# Designing a minibinder against RlpA

The target is the endolytic peptidoglycan transglycosylase RlpA from Pseudomonadota.

Target sequence: MSGRRRFLWILLAAPLLAGGCASSPHQADAPVVIASWYGPGFHGRRTASGERFDMNAMTAAHRTLPFGTRVRVRSLETGREVVVRINDRGPARRDRAIDLSRAAARALGMERQGLARVQIWPE

Starting binder sequence: ESDNGRPFTREDLEDVLETARRFLEEAERKDAEGSPVNAVFIPTDFAYKPIWQGLRKARRAGSPHAEALARALRALEPVHDELMRRALEELDAQ

Here is the predicted structure of the unmutated complex.
Amino acid sequence: MSGRRRFLWILLAAPLLAGGCASSPHQADAPVVIASWYGPGFHGRRTASGERFDMNAMTAAHRTLPFGTRVRVRSLETGREVVVRINDRGPARRDRAIDLSRAAARALGMERQGLARVQIWPE
Amino acid sequence: ESDNGRPFTREDLEDVLETARRFLEEAERKDAEGSPVNAVFIPTDFAYKPIWQGLRKARRAGSPHAEALARALRALEPVHDELMRRALEELDAQ
């Protein structure tokens, strides 16, 4: 199984890196959660909704919100807000609430950071 | 057409792992250059998602290749977790 040699490469890199549904009116005190964004390799692939992922569209993945839901996202770091449409499922990791398209990440001002502390409101 | 029920082949496995490898090589290069932690985190995260999506597909298909993807994901998790923690700390420092 050649995959084991490839994964030794991964393990050697590790030490360097040094023995719900909200239905309420929008609220300034919504929980702070973590957003990330997709990678460039997903453009054109089908999302869980069946729609093809377009990195230039204002879309996002969320684990439970219905597809088509519009969600307002506000960055605590930049103060910017965007509205995205949910068209995919994820992120799998519990420490993140939403994965944004590249376009949404750029508009929110978090593209180069890779992560943002955000508040989100379904509209 | 839906992806549900489609077989998950050895070729699919190899494609996922090669995609992840390319991004992890980028992460290693960024780290070797002394780039900020977020620049190392981003390609690491870009490798994580294809492995995770592949694992979901492999499990739904009942594929024996799910095991290799699960191992890859477990191997990546500590590095990913540490980089994410540090990247968030850098956000707080701005």
């Amino acid at each position: 199984m050649s995959g084991r040699r490839r994964f030794l490469w991964i393990l050697l890199a590790a030490p360097l890196l040094a023995g719900g549904c909200a239905s309420s009116p929008h609220q300034a005190d919504a929980p702070v959660v973590i957003a990330s964004w997709y990678g460039p390799g997903f453009h054109g692939r089908r999302t869980a909704s069946g729609e093809r992922f377009d990195m230039n569209a204002m879309t996002a993945a969320h684990r439970t919100l219905p597809f088509g839901t519009r969600v307002r996202v506000r960055s605590l770091e930049t103060g910017r807000e965007v509205v995205v449409r949910i068209n995919d499922r994820g992120p799998a990791r519990r420490d993140r609430a939403i994965d944004l398209s590249r376009a949404a990440a750029r508009a929110l001002g978090m593209e180069r950071q890779g992560l943002a502390r955000v508040q989100i409101w379904p509209e | 057409e839906s992806d549900n029920g489609r077989p998950f082949t050895r070729e699919d496995l190899e494609d996922v792992l090669e995609t992840a490898r390319r991004f992890l090589e980028e992460a290693e290069r960024k780290d070797a250059e002394g780039s900020p932690v977020n620049a190392v985190f981003i390609p690491t995260d870009f490798a994580y998602k294809p492995i995770w999506q592949g694992l979901r597909k492999a499990r739904r298909a009942g594929s024996p290749h799910a095991e290799a993807l699960a191992r890859a994901l477990r191997a990546l998790e500590p590095v990913h977790d540490e980089l994410m923690r540090r990247a968030l700390e850098e956000l707080d420092a701005q």

All structures and binding outcomes here are computed predictions, with no laboratory measurement behind them.

## Outlying positions and the contact with target L115

The first mutant, E82D, shortens a glutamate in binder helix 3 that makes no lasting contact with the target. Predicted binding is essentially unchanged, so the starting design remains the current lead. The aspartate keeps the charge and likewise has no regular partner, although the binder moves and its I42 meets target R112.

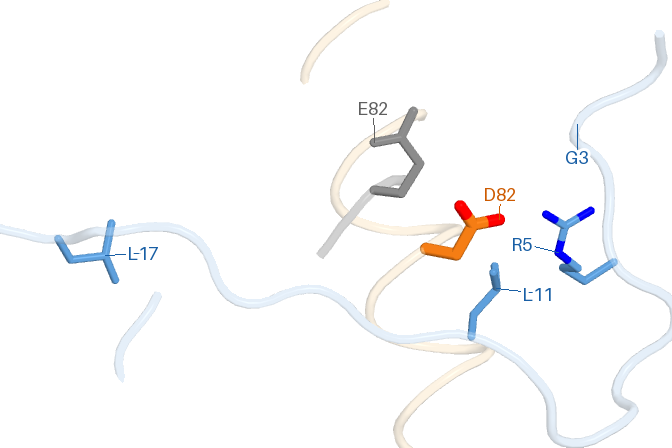
E82D is shown with the old side chain in gray, the new one in orange, and target G3, R5, L11 and L17 in blue. Only one of the repeated predictions is pictured each time, with dashes for its possible hydrogen bonds; the text follows the consensus of the predictions, so the two can differ.

In L24M+E25D+F41L, the binder's L24 and E25 are helix 1 residues away from the interface, while F41 in helix 2 rests against target L115. This mutant is a poorer predicted binder and is dropped. L41 still reaches target L115, but the binder repositions: its N38 leaves target Q113, and its H80 and M84 lose their hydrogen bond and packing, respectively, with target R96. Those losses may explain the result, though no single change can be blamed.

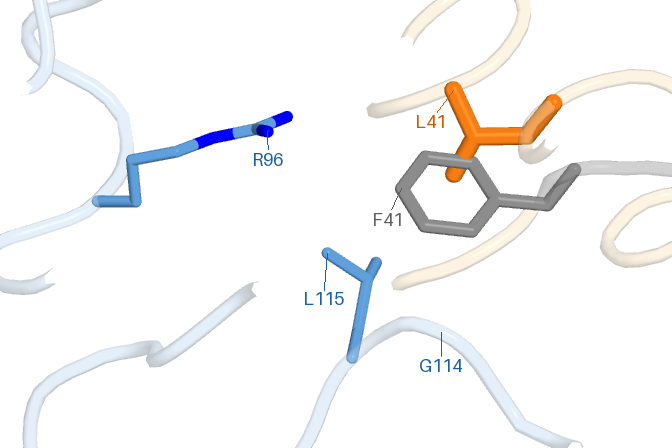
F41L is shown with target R96, G114 and L115.

A68L enlarges a helix 3 alanine that has no persistent target partner. The calculation shows no clear preference, and the lead stays. The binder sits differently, but the leucine also fails to engage the target, so its extra nonpolar surface probably adds little.

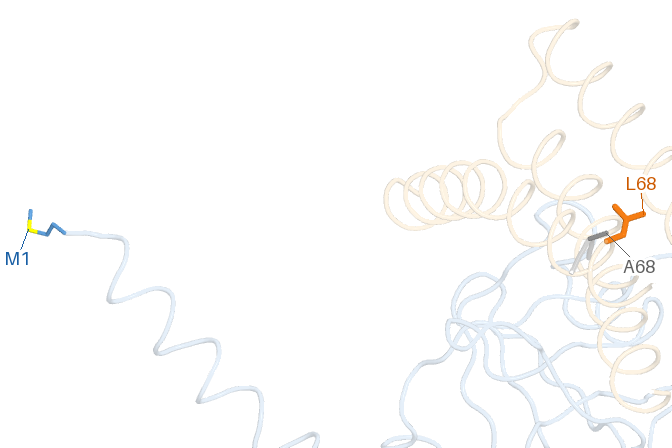
A68L is shown with target M1.

K57A removes a helix 2 lysine that holds no stable contact with the target. Expected affinity stays about level, and the change is not kept. Alanine makes no contact either. An adjustment in placement separates binder D81 from the like-charged target D95, without evident benefit.

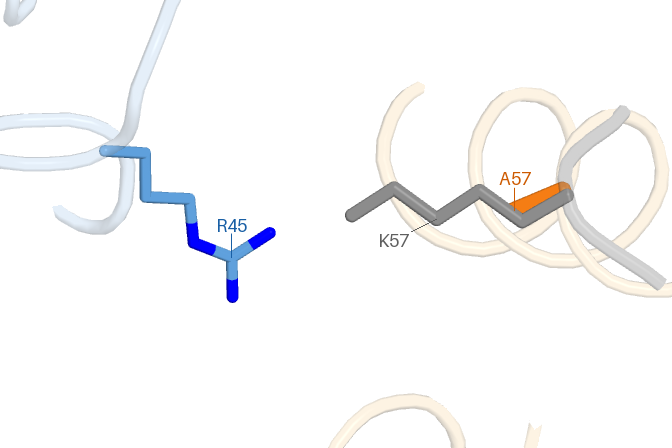
K57A is shown with target R45.

## The helices facing target W37 and R96

E1L+F46P+L88I alters the binder's unengaged N-terminal residue and two interface residues. F46 in helix 2 lies across target W37, Y38, G39 and P40, and L88 in helix 3 contacts target I34 and L115. The calculation strongly disfavors this mutant, and it is discarded.

L1 finds no partner, P46 reaches only target G39 and F42, and I88 merely grazes target R117. As the binder moves, its D45 approaches the like-charged target D99, its H80 loses the hydrogen bond to target R96, and its Q53 leaves target F42. Proline is a plausible culprit, since it removes a broad ring and the backbone NH that a helix normally uses. The three changes are not tested separately, however.

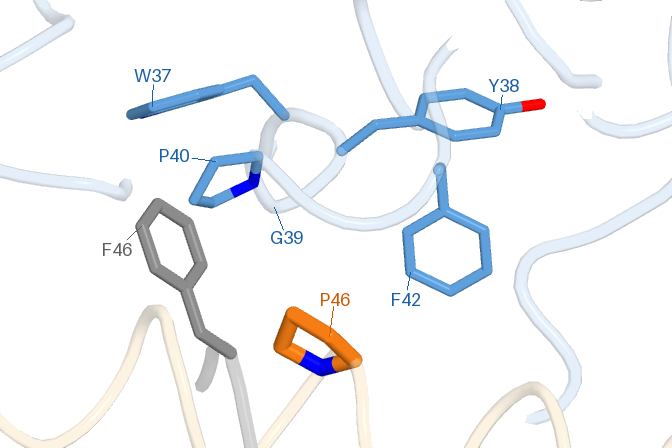
F46P is shown with target W37, Y38, G39, P40 and F42.

E90V replaces a helix 3 glutamate that lies clear of the target. The mutant is a better predicted binder and becomes the current lead. Valine makes no direct contact, but the binder settles so that its F23 meets target G41 and its I42 meets target R112. The contacts do not really explain the gain; an indirect effect of removing the charge is one possibility.

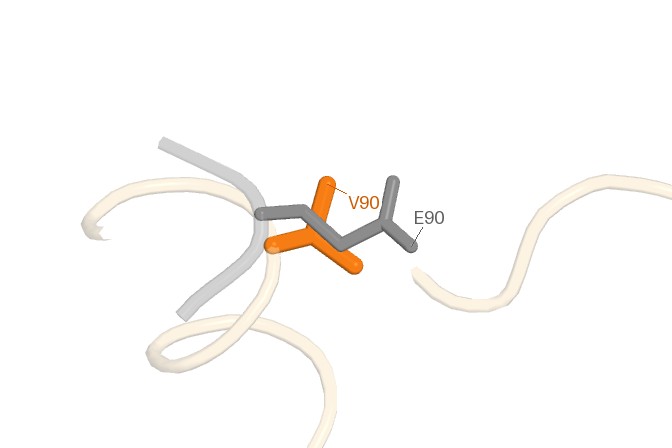
E90V is shown with no target residue near enough to be drawn.

D45H+W52L+D92S changes three interface residues. Binder D45 in helix 2 forms a salt bridge with target R96, W52 in the same helix leans on target A92, and D92 in helix 3 pairs with target R117. Together the changes are expected to reduce affinity greatly, so the lead is retained.

H45 hydrogen-bonds to target R96 and the backbone of target W37, while L52 and S92 only skim the old partners. The binder also loses a salt bridge from its D15 to target R45 and the contact from its F23 to target G41. Neutral side chains probably complement these arginines less well than carboxylates do, and leucine covers less surface than tryptophan. Each change's share is unknown.

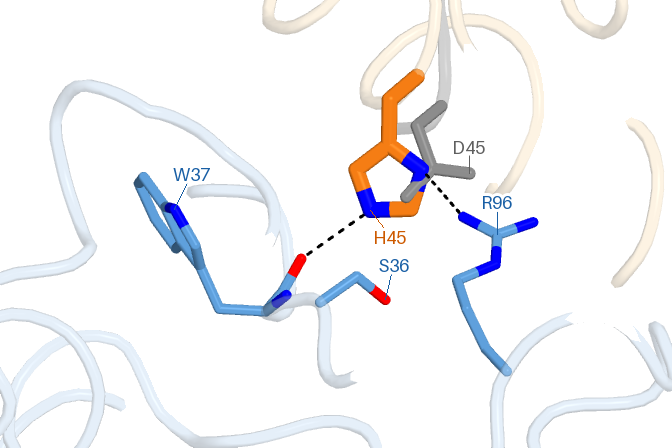
D45H is shown with target S36, W37 and R96.

Next comes F46H+Y48F+M84F. In the lead, binder F46 contacts target W37, Y38 and P40, its helix 2 neighbor Y48 lies against target R93, and M84 in helix 3 touches target D95, R96 and L115. The calculation favors the combination, and all three changes enter the lead.

H46 preserves the packing and adds a hydrogen bond to the backbone of target W37. F48 stays against target R93 without the hydroxyl, and F84 keeps methionine's partners while reaching target I34. Elsewhere, binder S2 gains a backbone hydrogen bond with target A48, and binder L88 leaves target L115. The added polar contact and fuller nonpolar packing could both help, but their effects cannot be separated.

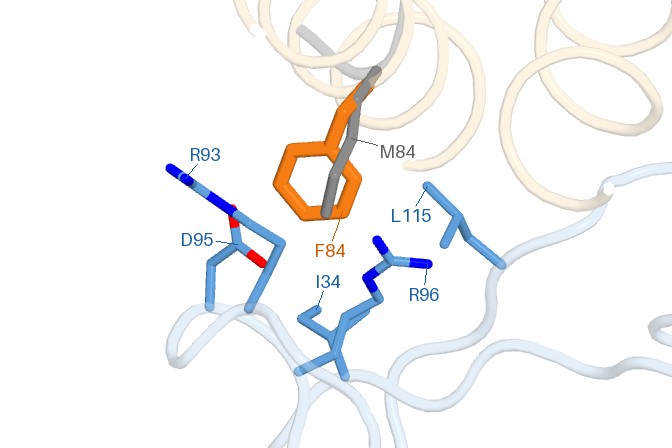
M84F is shown with target I34, R93, D95, R96 and L115.

## The N-terminal loop and the rim

S2P changes a serine in the binder's N-terminal loop that hydrogen-bonds to the backbone of target A48 and G50. The mutant is neither a better nor a poorer predicted binder, and serine stays. Proline cannot donate those bonds and instead nestles against target S49 and G50. Either the packing compensates or this loop contributes little.

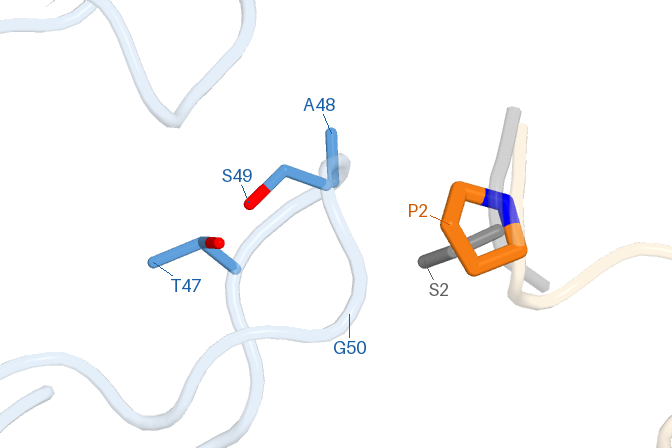
S2P is shown with target T47, A48, S49 and G50.

V90A trims the valine introduced earlier, which still points clear of the target. The calculation treats the two about equally, so V90 remains. Alanine has no partner either, though binder L91 gains contact with target Q113. The earlier benefit therefore seems to owe more to losing glutamate than to valine's shape.

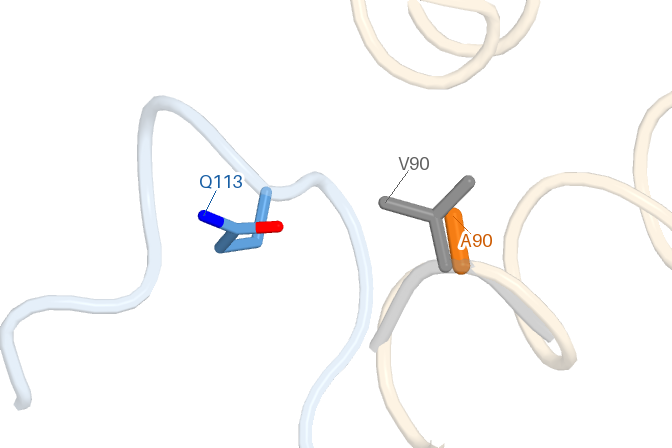
V90A is shown with target Q113.

L88V shortens the helix 3 leucine that now contacts target I34. No appreciable effect on affinity is expected, and the lead keeps leucine. Valine only brushes target I34, L115 and R117, and binder L91 parts from target E77. Close packing at position 88 appears dispensable in this design.

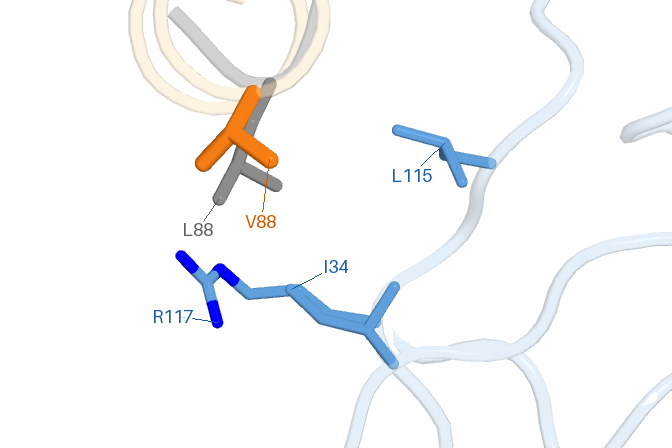
L88V is shown with target I34, L115 and R117.

D15N neutralizes the helix 1 aspartate that forms a salt bridge with target R45. Predicted binding holds roughly steady, and the change is not adopted. Asparagine drops out of contact, and binder R22 ends up near the like-charged target R45. The bridge may be worth little because water competes well for charged groups at an interface's edge.

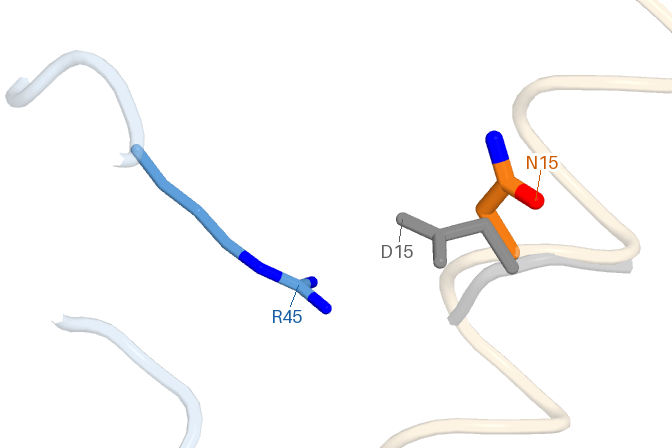
D15N is shown with target R45.

## Binder position 50 and target F42

P50M replaces a proline within binder helix 2 that touches target F42. The change is expected to enhance affinity, and this mutant takes over as the current lead. Methionine contacts both F42 and R45 of the target. Binder F23 and H46 also close onto target F42, and binder E1 reaches target F67, while a few contacts lapse, including that of binder K49 with target Y38. A longer nonpolar side chain probably covers the target's ring better, and restoring a backbone NH may steady the helix.

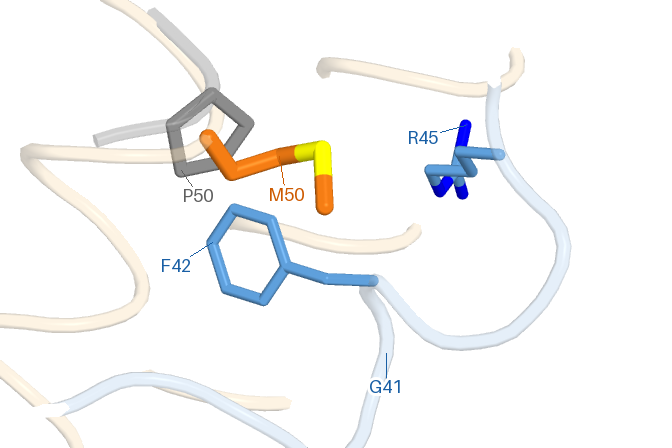
P50M is shown with target G41, F42 and R45.

M50F puts an aromatic ring in place of that methionine, beside target F42 and R45. The result is a comparable predicted binder, so M50 is carried forward. Phenylalanine keeps the same partners, binder Q53 gains a hydrogen bond to target D88, and binder F84 and L88 contact target I34. The tie suggests that position 50 needs nonpolar reach and a helix-compatible backbone more than one particular shape.

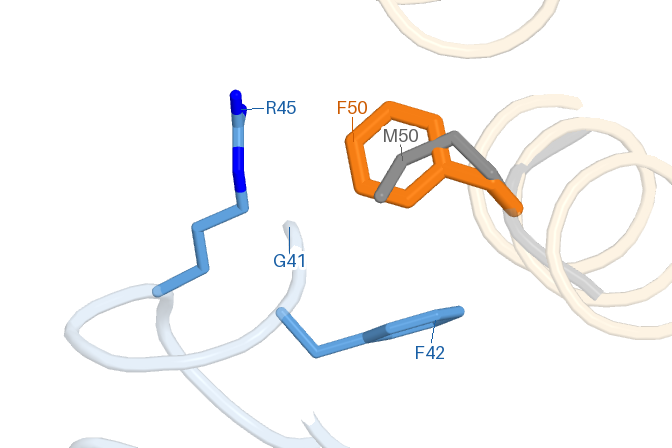
M50F is shown with target G41, F42 and R45.

## Polar and nonpolar contacts across the interface

In E1I+D3N+F41N, the binder's E1 starts out touching target F67 and forming a salt bridge with target R89. Its D3 grazes target A48, and its F41 contacts target L115. The calculation neither favors nor disfavors the set, and the lead stands.

I1 only skims target A48 and S49, N3 is unengaged, and N41 scarcely reaches target L115. Binder N38 and H46 lose their hydrogen bonds to the target backbone, while binder L88 gains target I34. Apparently the ring at position 41 is not essential here, which cautions against blaming the earlier setback on F41L alone.

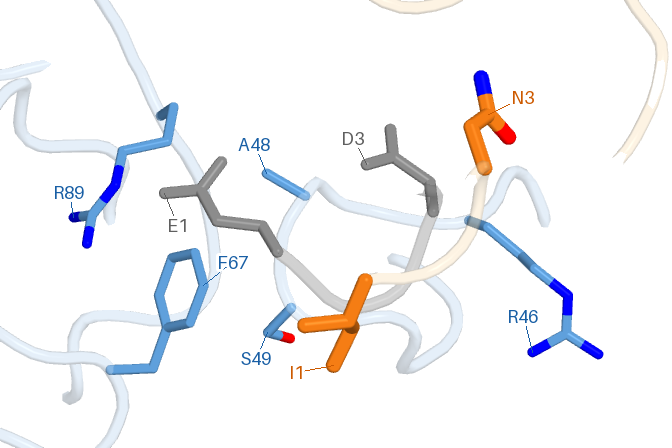
E1I and D3N are shown with target R46, A48, S49, F67 and R89.

K49A+L91M+Q94H includes a well-connected lysine in helix 2. Binder K49 hydrogen-bonds to target S36 and the backbone of target W37, touches target F42, and forms a salt bridge with target D99, though it also lies near the positive target R96. Binder L91 in helix 3 contacts target E77, L115 and A116, and the terminal Q94 brushes target Q113. Expected affinity is about the same, and none of the changes is kept.

A49 retains only target F42, M91 contacts target L115, A116 and R117, and H94 has no partner. Binder L88 gains target I34 and L115, while binder D45 nears the like-charged target D99. Lysine's polar bonds may be offset by repulsion and the cost of shedding water, or the other changes may compensate for their loss.

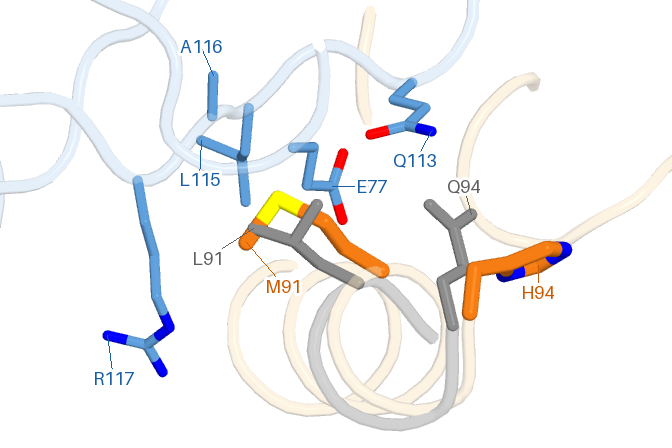
L91M and Q94H are shown with target E77, Q113, L115, A116 and R117.

H46L+Q53R+F84Q revisits both main helices. Binder H46 hydrogen-bonds to the backbone of target W37 and contacts target W37, Y38 and F42. Binder Q53 touches target F42, and binder F84 rests on target D95, R96 and L115. The calculation puts this mutant level with the lead, which is retained.

L46 contacts target Y38, P40 and F42 without the hydrogen bond. R53 forms salt bridges with target D88 and D99, bonds to the backbone of target R89, and lies against target Y38 and F42. Q84 hydrogen-bonds to target R93, D95 and R96. New polar contacts may balance the lost ones, so this surface seems to accept more than one chemical solution.

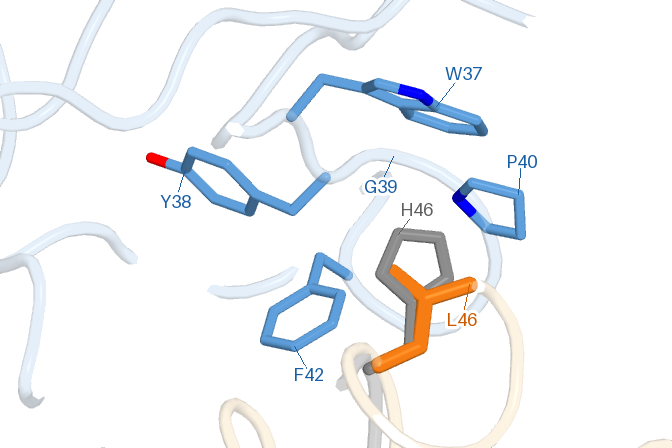
H46L is shown with target W37, Y38, G39, P40 and F42.

A87M lengthens a helix 3 alanine that just reaches target L115. Predicted affinity hardly moves, and the lead is unchanged. Methionine makes fuller contact with target L115, but binder L91 exchanges target E77 and A116 for R117, and binder N38 moves its backbone-directed hydrogen bond from target Q113 to R112. The added bulk seems to rearrange contacts without a net gain.

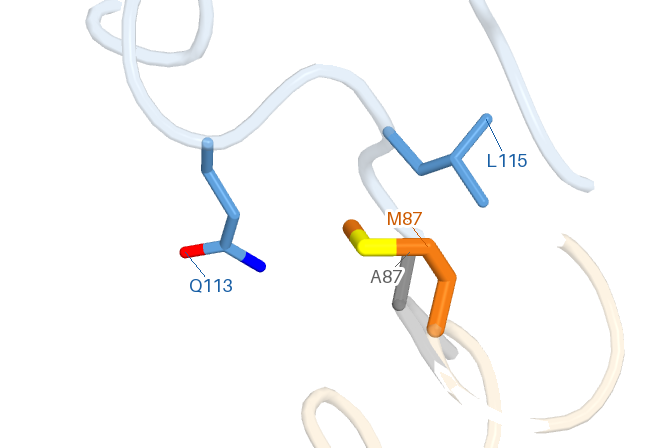
A87M is shown with target Q113 and L115.

## What this target wants from a binder

The best design overall carries F46H+Y48F+P50M+M84F+E90V. It is a far better predicted binder than the start, and its interface is modelled with confidence.

Final binder sequence: ESDNGRPFTREDLEDVLETARRFLEEAERKDAEGSPVNAVFIPTDHAFKMIWQGLRKARRAGSPHAEALARALRALEPVHDELFRRALEVLDAQ

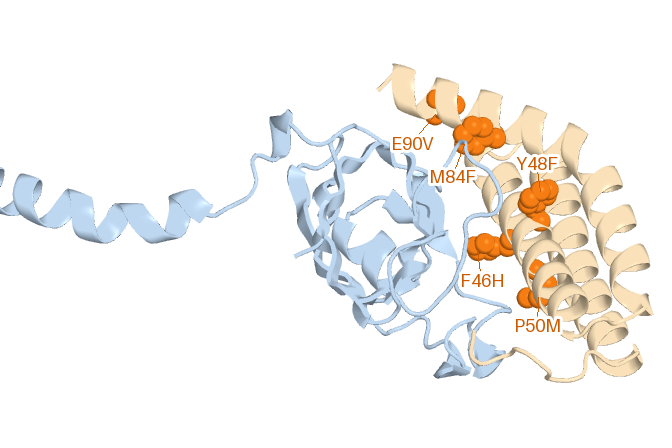
The final complex is shown with the target in pale blue, the binder in pale orange, and side chains that differ from the start as orange spheres.

Binder helix 2 carries much of the interface, meeting the target from W37 to F42. The predictions favor methionine or phenylalanine at binder position 50, joining binder F23 around target F42. At position 46 they accept a sizeable, helix-compatible residue: histidine serves, as does leucine in one combination.

The target also presents arginines, which the binder meets with acids and rings. Binder D45 pairs with target R96, binder D92 with target R117, and binder E77 and D81 with target R93. Binder F48 lies against target R93, and binder W52 against target R89, G90 and A92. In helix 3, binder F84 covers target D95, R96 and L115, although glutamine is tolerated there alongside other changes. Away from the interface, the predictions favor valine or alanine over glutamate at binder position 90.

The calculations argue against proline at binder position 50 and, less certainly, at 46, and against giving up binder D45, W52 and D92 together. They show little reward for tuning the N-terminal loop or adding bulk at binder position 87.